# Nanobody mutations against a Saprospirales copper chaperone

The target is a copper chaperone from a Saprospirales bacterium, possibly one domain of it. The binding site spans helices and neighboring loops.

Target sequence: MKSIILFFSIIAMGFSANAQYDHFSVRVDGLGCSFCAYGIESKFNELDGIKDIEVDLSSGTVTYKVSAGMEMDYELVKKMVDEAGYTTISVAIERADGTSGEYKVKKASDEAKMREASVKVYGNCGMCKDRIEKAALSVRGVESAKWDAESQTLEVIYNADRTNLNRVHRAVARVGHDTDEVTARDRVYNNLQECCKYERRD

Starting nanobody (VHH): QVQLQESGGGLVQAGGSLRLSCAASGNSISNWPVGWYRQAPGKEREFVAGIRGTIPVYADSVKGRFTISRDNAKNTVYLQMNSLKPEDTAVYYCAAYDDDEDYEYWGQGTQVTVSS

Here is the predicted structure of the unmutated complex.
């Protein structure tokens, strides 16, 4: 009787938690209210297999994971978001097999809804330009914002279905720069660097 | 500017009902997200019920007992509270969210007291 010592080469394939799950990052419009996280979490929790739901209200982002066997797709995500009373902006999916993609919602007639406007914004310097433009671009629906110090004019391009100029005025004022329609709070204005200060009007 | 006025609070025996109103003035709140919150003495404010457009959301503690509704013609949101319990005793606040301004307006609150 020959004793055959078989070498079993055990290839230990490590499973990571990521290898078993698809990861979703969903950008959602309308997540600004105090109860918004509760509403969307409640809707997503109706599905078995969704795990680790987190809602970031400041970015409007919902993240979670699902077992790879569920094959959750963009259309199911959009349906759940719609039923919770919100609108999907985009869905980023990282699959367990290492593939990834991002789906962005395209709206009909977006070009027909785009508006161009000029806003008077007071400021003095290049740091004002960066601050003013970032504030305007933080408004959902603003696609372009360019401020010129000599003309003191902010040129904006925005989607009129998603926003209006009053939100631009308020956003700029929130960071310390007066407009012709909205005055910045004194405390925020007074904290600007000296080169950004100007003679204020009432 | 939007101003919110809550009304309909009061003293009620356990098992009773109250209807709270959140009336808005200064601008329309049609289709705005509107929420009801409550704060008992020594406790943190907690969510009760909310409505976005026509879609309601309820905290688990009030499901089946409370109903949120809106009347856009009256610029008002309602909270019908049935089967009240002593633990529902709190100051009730409404808040309306202006998505266009990214700003939330709050009422001053109305007291609800449920005696056993």
């Amino acid at each position: 009787m020959k004793s055959i010592i078989l070498f079993f080469s055990i290839i230990a394939m490590g499973f990571s938690a990521n290898a078993q799950y698809d990861h979703f990052s969903v950008r959602v419009d309308g997540l600004g209210c105090s109860f918004c996280a509760y509403g969307i979490e409640s809707k997503f929790n109706e599905l078995d297999g969704i795990k680790d739901i987190e809602v970031d209200l400041s970015s409007g982002t919902v993240t979670y994971k699902v077992s790879a066997g569920m094959e959750m797709d963009y259309e199911l995500v959009k349906k759940m978001v719609d039923e919770a009373g919100y609108t999907t902006i985009s869905v980023a999916i990282e699959r367990a097999d290492g593939t990834s993609g991002e789906y962005k919602v395209k709206k009909a007639s977006d070009e027909a809804k785009m508006r161009e406007a000029s806003v008077k914004v007071y400021g003095n310097c290049g740091m004002c330009k960066d601050r003013i433009e970032k504030a305007a671009l933080s408004v959902r629906g603003v696609e372009s914002a360019k401020w010129d110090a000599e003309s003191q004019t902010l040129e904006v391009i925005y989607n009129a279905d998603r926003t209006n100029l009053n939100r631009v005025h308020r956003a700029v004022a929130r960071v310390g720069h007066d407009t012709d329609e909205v005055t910045a709070r004194d405390r925020v204005y007074n904290n600007l660097q000296e080169c950004c200060k100007y003679e204020r009007r009432d | 500017q939007v101003q919110l006025q809550e009304s309909g609070g009061g003293l009620v025996q356990a098992g009773g009902s109250l209807r709270l109103s959140c009336a808005a003035s200064g601008n329309s709140i049609s289709n705005w997200p509107v929420g009801w919150y409550r704060q008992a003495p020594g406790k943190e404010r907690e969510f009760v019920a909310g409505i976005r457009g026509t879609i309601p959301v309820y905290a688990d503690s009030v499901k089946g007992r409370f109903t949120i509704s809106r009347d856009n013609a009256k610029n008002t949101v309602y909270l019908q509270m049935n089967s009240l319990k002593p633990e529902d005793t709190a100051v009730y606040y409404c808040a309306a969210y202006d998505d266009d301004e990214d700003y939330e307006y709050w009422g001053q609150g109305t007291q609800v007291t449920v005696s056993s």

One part of the target site is largely uncharged, comprising Gly32 to Phe35, Tyr38, Gly39 and Ala84 to Tyr86. The other is basic, with Arg140, Arg167, Arg170 and Arg174. Numbering is sequential along each chain, with no antibody scheme applied.

All structures and outcomes here come from prediction, not measurement. Each candidate is built on, and compared with, the parent sequence, meaning the best design so far.

## Gly50Met and Ile55Leu

In CDR2, Gly50 only grazes target Phe35, while Ile55 brushes target Glu83, Ala84 and Gly85. The sequence containing Gly50Met and Ile55Leu is predicted to bind more tightly and becomes the parent sequence.

Met50 packs against target Phe35, as do binder Ala95 and Glu104, and Leu55 rests on target Ala84. Methionine plausibly fills space beside the aromatic ring, although either mutation could supply the gain.

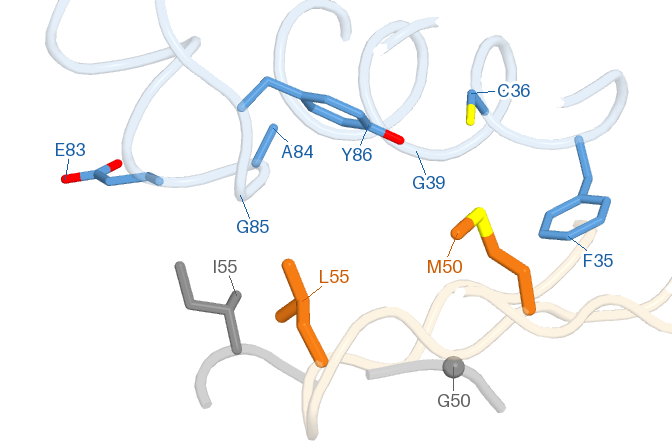
Gly50Met and Ile55Leu near target Phe35 and Ala84, with old side chains gray, new ones orange and target residues blue. Here and below, any dashes link polar atoms that lie close in one sampled model; the description keeps to bonds found in a majority of the models.

## Val57Ser

Val57 in CDR2 lies against target Gly39. With Val57Ser, the candidate is expected to bind about as strongly as the parent sequence, which is retained.

Serine keeps that contact, suggesting that a small polar side chain can stand in for valine here.

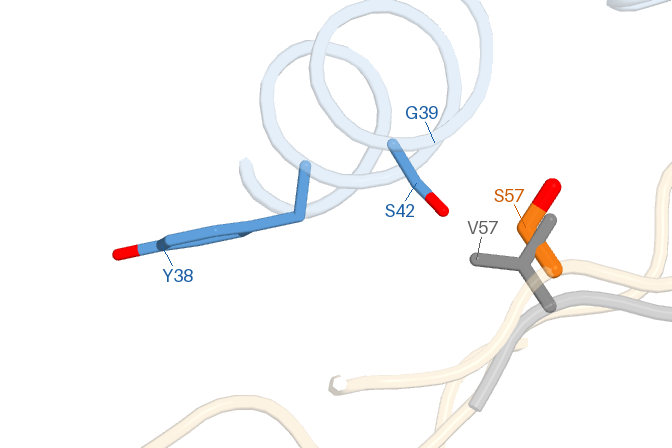
Val57Ser beside target Tyr38, Gly39 and Ser42.

## Val34Tyr and Arg52Phe

Val34 in CDR1 hardly reaches target Phe35. Arg52 in CDR2 hydrogen-bonds to the backbone of target Gly85 and lies against Gly85 and Tyr86. The predicted effect of Val34Tyr and Arg52Phe on binding is severely detrimental, and both are discarded.

No reliable pose emerges. Phenylalanine cannot supply arginine's hydrogen bond, and tyrosine may crowd the nanobody's own fold, but the two effects cannot be separated.

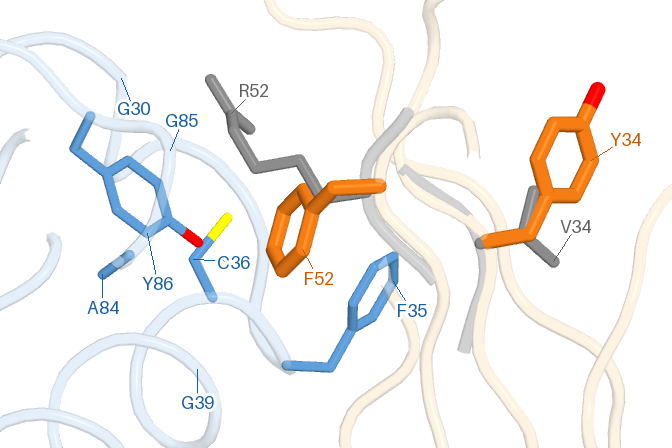
Val34Tyr and Arg52Phe laid onto the parent pose, near target Phe35, Gly85 and Tyr86.

## Ala95Trp

Ala95, at the base of CDR3, sets its methyl group against target Phe35. Predicted binding by the Ala95Trp variant falls far behind that of the parent sequence, so alanine stays.

The candidate cannot be placed on the target with confidence. An indole ring probably takes up the space that target Phe35 needs.

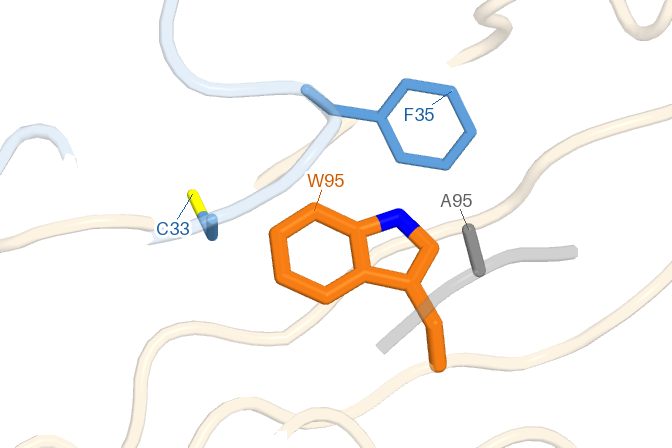
Ala95Trp beside target Cys33 and Phe35.

## Ala96Ile and Asp100Ser

In CDR3, Ala96 has no persistent target contact, and Asp100 hydrogen-bonds through its backbone to target Arg167. After Ala96Ile and Asp100Ser, the binder is predicted to hold on about as tightly as the parent sequence does. Neither is kept.

Ile96 just brushes target Phe35. Ser100 preserves the backbone bond, which may explain why the side chain seems to matter little in this setting.

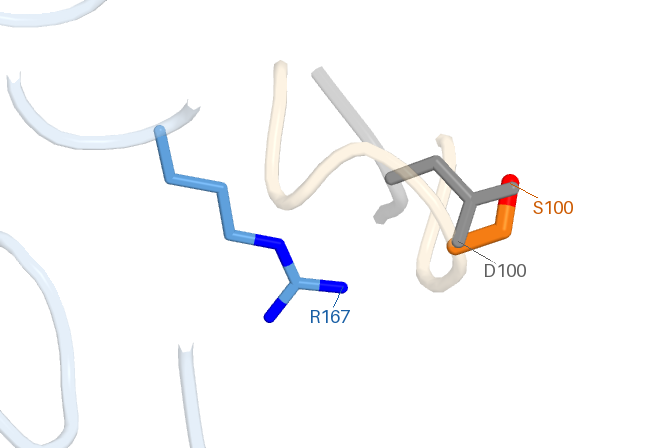
Asp100Ser beside target Arg167.

## Arg52Pro and Val57Met

Arg52 engages target Gly85 and Tyr86, and Val57 touches target Gly39. Introduced into the parent sequence, Arg52Pro and Val57Met produce a large loss in predicted binding and are dropped.

There is no dependable pose to inspect. Proline removes a hydrogen-bond donor and may distort CDR2, while methionine may be too long to sit against the target helix.

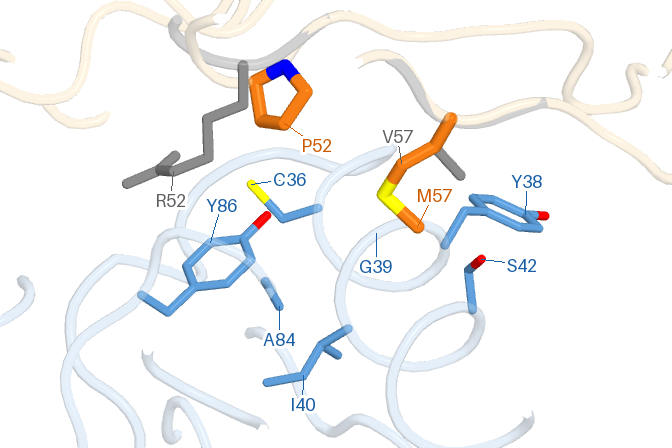
Arg52Pro and Val57Met laid onto the parent pose, near target Tyr38, Gly39 and Tyr86.

## Asp99Trp

Asp99 in CDR3 forms a salt bridge with target Arg140 and a backbone hydrogen bond to target Arg167. The sequence containing Asp99Trp is predicted to bind more loosely, leaving the parent sequence unchanged.

Trp99 instead leans on target Gly30. Binder Asp102 gains a salt bridge to target Arg174, but binder Tyr37 loses a hydrogen bond to target Ser34. The new contacts apparently do not repay the lost ones.

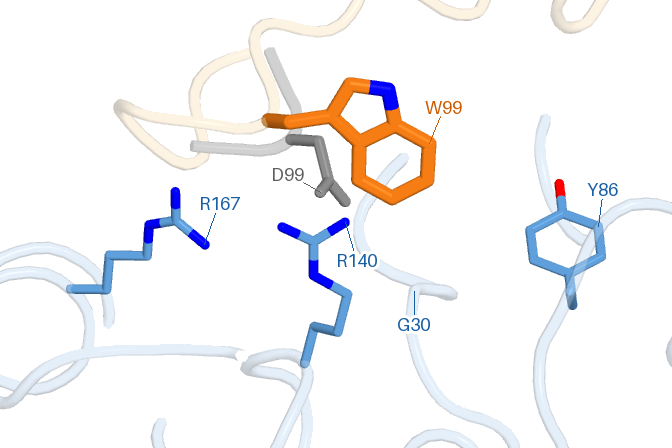
Asp99Trp among target Gly30, Tyr86, Arg140 and Arg167.

## Arg52Val, Tyr97Arg and Asp102Gly

Arg52 bonds to target Gly85, Tyr97 in CDR3 covers target Gly32 and Cys33, and Asp102 skims several target residues, including Arg167 and Arg174. With Arg52Val, Tyr97Arg and Asp102Gly, the candidate is expected to bind far more weakly than the parent sequence and is set aside.

Its placement is uncertain. Possible causes include the lost hydrogen bond, the lost aromatic packing and a more positive CDR3 facing a basic surface.

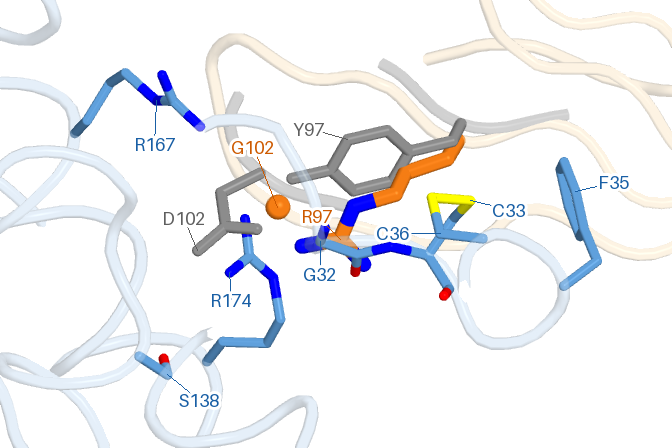
Tyr97Arg and Asp102Gly laid onto the parent pose, near target Gly32, Cys33, Arg167 and Arg174.

## Val34Gly and Asp100Thr

Val34 makes glancing contact with target Phe35, and the Asp100 backbone bonds to target Arg167. The computed effect of Val34Gly and Asp100Thr on binding is detrimental, and neither carries forward.

Without a trustworthy pose, contacts cannot explain the result. Glycine may loosen the support beneath CDR1, though threonine could also contribute.

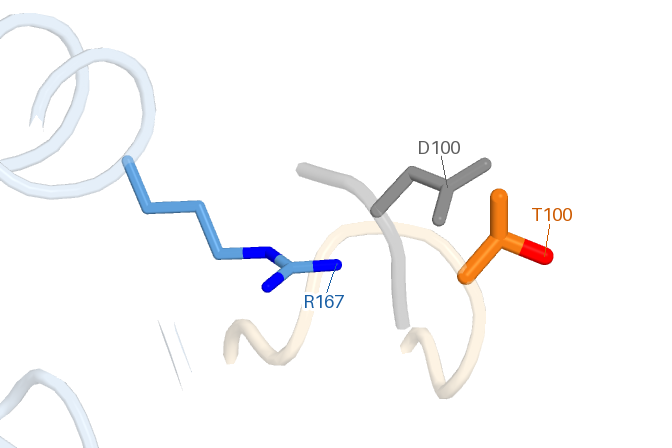
Asp100Thr beside target Arg167.

## Arg52Gly and Tyr103Met

Arg52 lies along target Gly85 and Tyr86, while Tyr103 in CDR3 rests against target Arg174. Predicted binding with Arg52Gly and Tyr103Met trails that of the parent sequence by a wide margin, so both are rejected.

No convincing complex is obtained. Removing a polar side chain from CDR2 and an aromatic ring from CDR3 may weaken both parts of the interface at once.

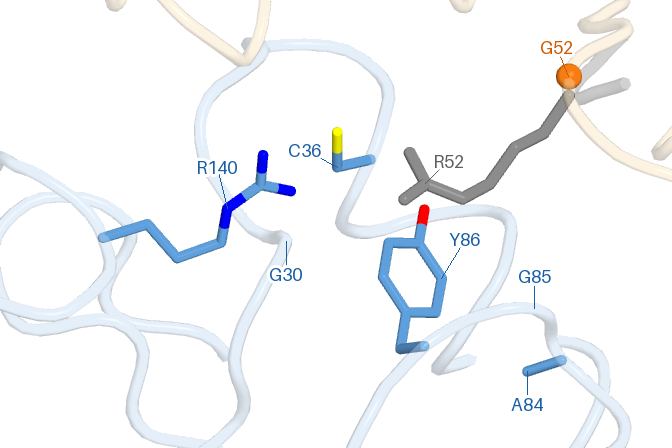
Arg52Gly laid onto the parent pose, near target Ala84, Gly85 and Tyr86.

## Pro56Ala, Asp99Trp and Asp102Gly

Pro56 in CDR2 makes no lasting target contact, Asp99 engages target Arg140 and Arg167, and Asp102 touches the target only lightly. After Pro56Ala, Asp99Trp and Asp102Gly, the binder is predicted to hold on more tightly, and all three enter the parent sequence.

Trp99 now lies against target Arg140, and their backbones hydrogen-bond. Binder Asp100 takes over the salt bridge to that arginine, and binder Tyr97 bonds to the backbone of target Ser138. Since Asp99Trp alone is unfavorable, its companions matter. Flexible Gly102 may let CDR3 settle differently, although Ala56 could also play a part.

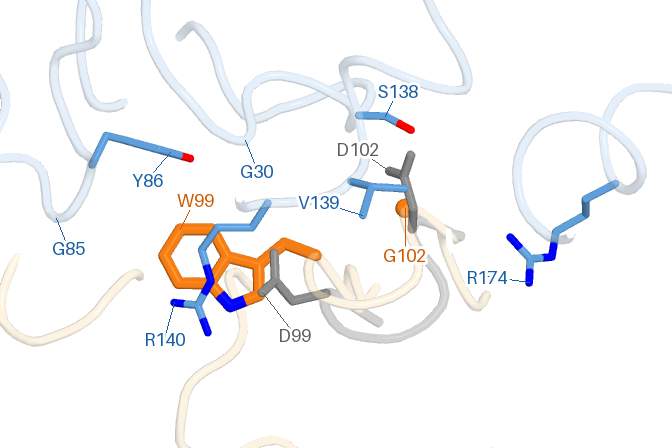
Asp99Trp and Asp102Gly near target Tyr86, Ser138, Arg140 and Arg174.

## Gly35Ala and Glu104Gln

Binder Gly35 in CDR1 scarcely meets target Phe35. Glu104 in CDR3 contacts target Cys33 and Phe35 and hydrogen-bonds to the side chain and backbone of target Ser34. Together, Gly35Ala and Glu104Gln produce a gain in predicted binding and join the parent sequence.

Ala35 packs against target Phe35, while binder Ala95 loses that contact and binder Tyr37 loses its bonds to the target backbone. Gln104 preserves the bonds to target Ser34. The gain may reflect the added methyl group, the removal of a charge beside an uncharged patch, or both.

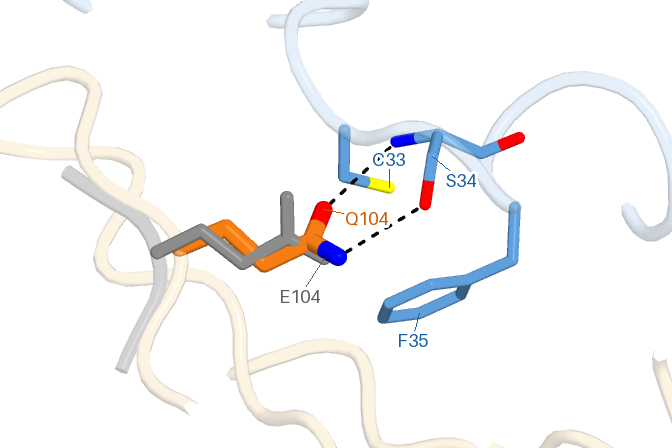
Glu104Gln beside target Cys33, Ser34 and Phe35.

## Arg52Asn

Arg52 still bonds to the backbone of target Gly85 and lies against Gly85 and Tyr86. The sequence containing Arg52Asn is predicted to bind more tightly and becomes the parent sequence.

Asn52 gives up those contacts and hydrogen-bonds to the backbone of target Ala84. A short, neutral donor may satisfy this stretch of backbone without the cost of ordering and desolvating an arginine.

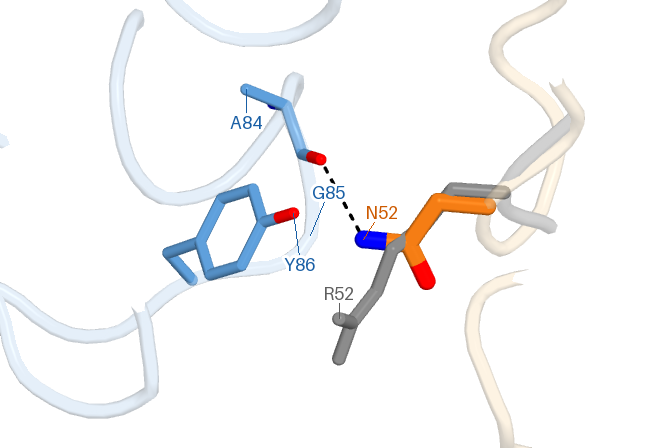
Arg52Asn beside target Ala84, Gly85 and Tyr86.

## Leu55Ile

Leu55 spans target Gly39 and Ala84. With Leu55Ile, the candidate is expected to bind more weakly than the parent sequence, so leucine remains.

Ile55 touches target Glu83 and Ala84 but leaves Gly39. Leucine branches farther from the backbone, which seems better suited to bridging the two target helices.

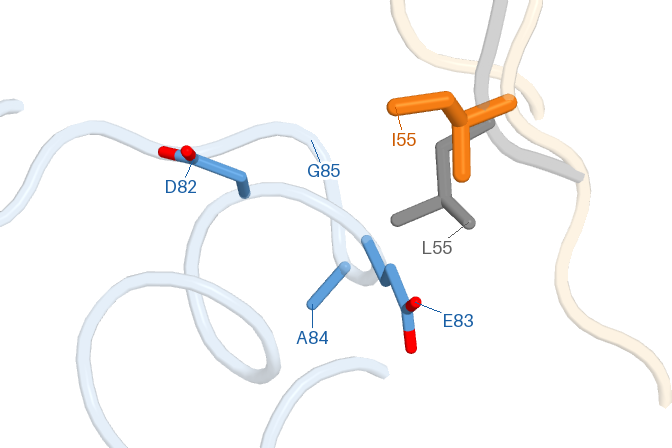
Leu55Ile near target Glu83 and Ala84, with the old binder laid onto the new pose.

## Met50Gly and Trp99Thr

Met50 nestles against target Phe35 and Tyr38, and Trp99 against target Tyr86 and Arg140. The predicted effect of Met50Gly and Trp99Thr on binding is strongly detrimental, and the parent sequence stands.

Gly50 hardly reaches target Phe35. Thr99 retains the backbone bond to target Arg140 but none of the packing. Lost nonpolar contact is the likely cause, with each mutation's share unknown.

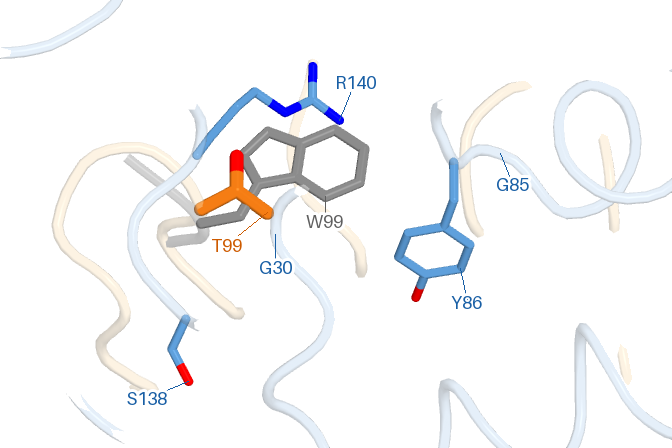
Trp99Thr near target Tyr86 and Arg140.

## Ala35Gly, Leu55Ile and Trp99Glu

Binder Ala35 touches target Phe35, Leu55 bridges target Gly39 and Ala84, and Trp99 covers target Tyr86 and Arg140. Predicted binding with Ala35Gly, Leu55Ile and Trp99Glu lags far behind that of the parent sequence, and none is kept.

Glu99 forms a salt bridge with target Arg140, but binder Glu101 loses its bridges to target Arg167 and Arg174. Gly35 only grazes target Phe35, and Ile55 again leaves target Gly39. The new charge pair apparently cannot offset these combined losses.

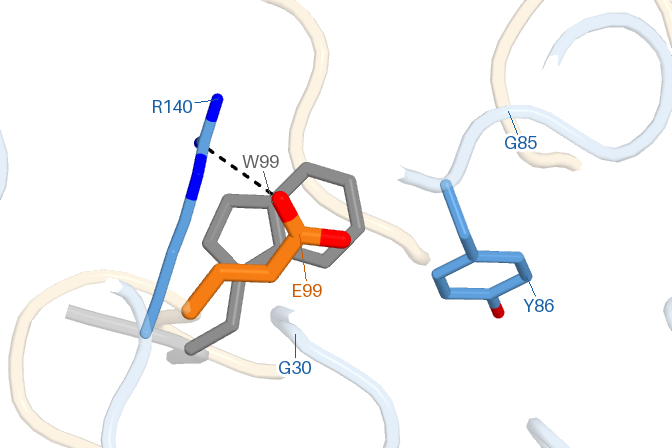
Trp99Glu near target Tyr86 and Arg140.

## Asp100Leu

Asp100 forms a salt bridge with target Arg140. After Asp100Leu, the binder is predicted to hold on more loosely than the parent sequence does, so aspartate stays.

Leu100 rests on target Arg167 but cannot pair with a charge. The lost bridge probably explains the decline. Serine is tolerated here in an earlier parent, where this position bonds only through its backbone.

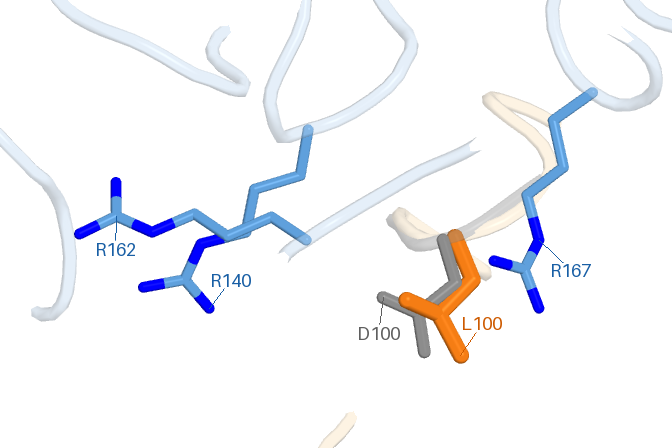
Asp100Leu near target Arg140 and Arg167.

## Asn52Tyr

Asn52 hydrogen-bonds to the backbone of target Ala84. Introduced into the parent sequence, Asn52Tyr produces a large loss in predicted binding and is discarded.

Tyr52 bonds to the backbone of target Gly85 and contacts Gly85 and Tyr86, much as arginine does. However, the pose shifts, and CDR3 loses its hydrogen bonds to target Ser138 and Arg140, along with the Arg140 salt bridge. The rigid ring seems to make local contacts at the expense of the wider fit.

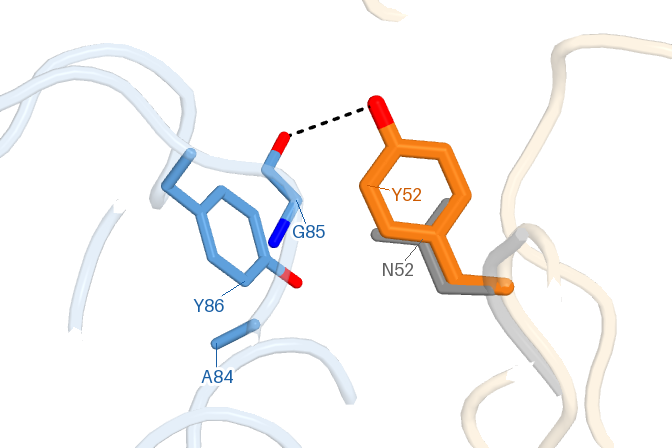
Asn52Tyr near target Ala84, Gly85 and Tyr86, with the old binder laid onto the new pose.

## The resulting design

The best design is the Arg52Asn candidate, which also carries Gly35Ala, Gly50Met, Ile55Leu, Pro56Ala, Asp99Trp, Asp102Gly and Glu104Gln. Its interface is modelled with confidence, and its predicted binding is far better than that of the starting nanobody.

Final sequence: QVQLQESGGGLVQAGGSLRLSCAASGNSISNWPVAWYRQAPGKEREFVAMINGTLAVYADSVKGRFTISRDNAKNTVYLQMNSLKPEDTAVYYCAAYDWDEGYQYWGQGTQVTVSS

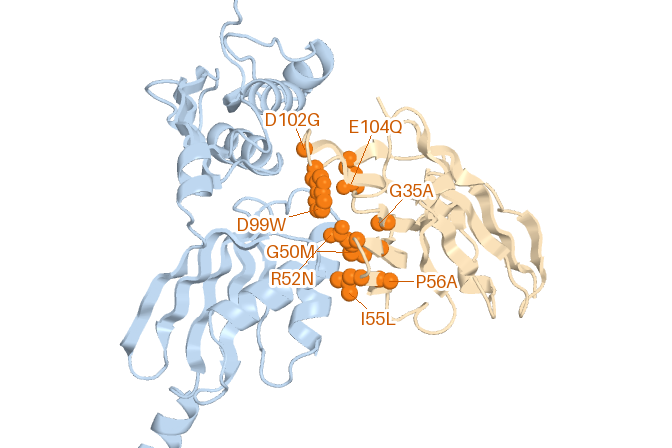
The whole final complex, with the target pale blue, the binder pale orange and side chains that differ from the start as orange spheres.

## What this target wants from a binder

The predictions favor a close, uncharged enclosure for target Phe35, built from binder Pro33, Ala35, Tyr37, Phe47, Met50 and Gln104, with Tyr37 and Gln104 also hydrogen-bonding to target Ser34. In CDR2, they favor a compact donor such as Asn52 for the target Ala84 backbone, and leucine over isoleucine at 55. Position 57 tolerates serine as well as valine in the parent where it is tested.

Against the basic patch, they favor an aromatic and acidic CDR3. Tyr97 covers target Gly32 and Cys33, and Tyr103 rests on target Arg174. Asp100 pairs with target Arg140, and Glu101 with target Arg167, Arg170 and Arg174. Trp99 lies against target Tyr86 and Arg140, but is favored only when accompanied by Ala56 and Gly102.

The clearest binder changes to avoid are a bulky ring at 95, tyrosine at 52 and a hydrophobic replacement for Asp100 once it forms its salt bridge. The predictions also strongly disfavor shrinking Met50 and Trp99 together.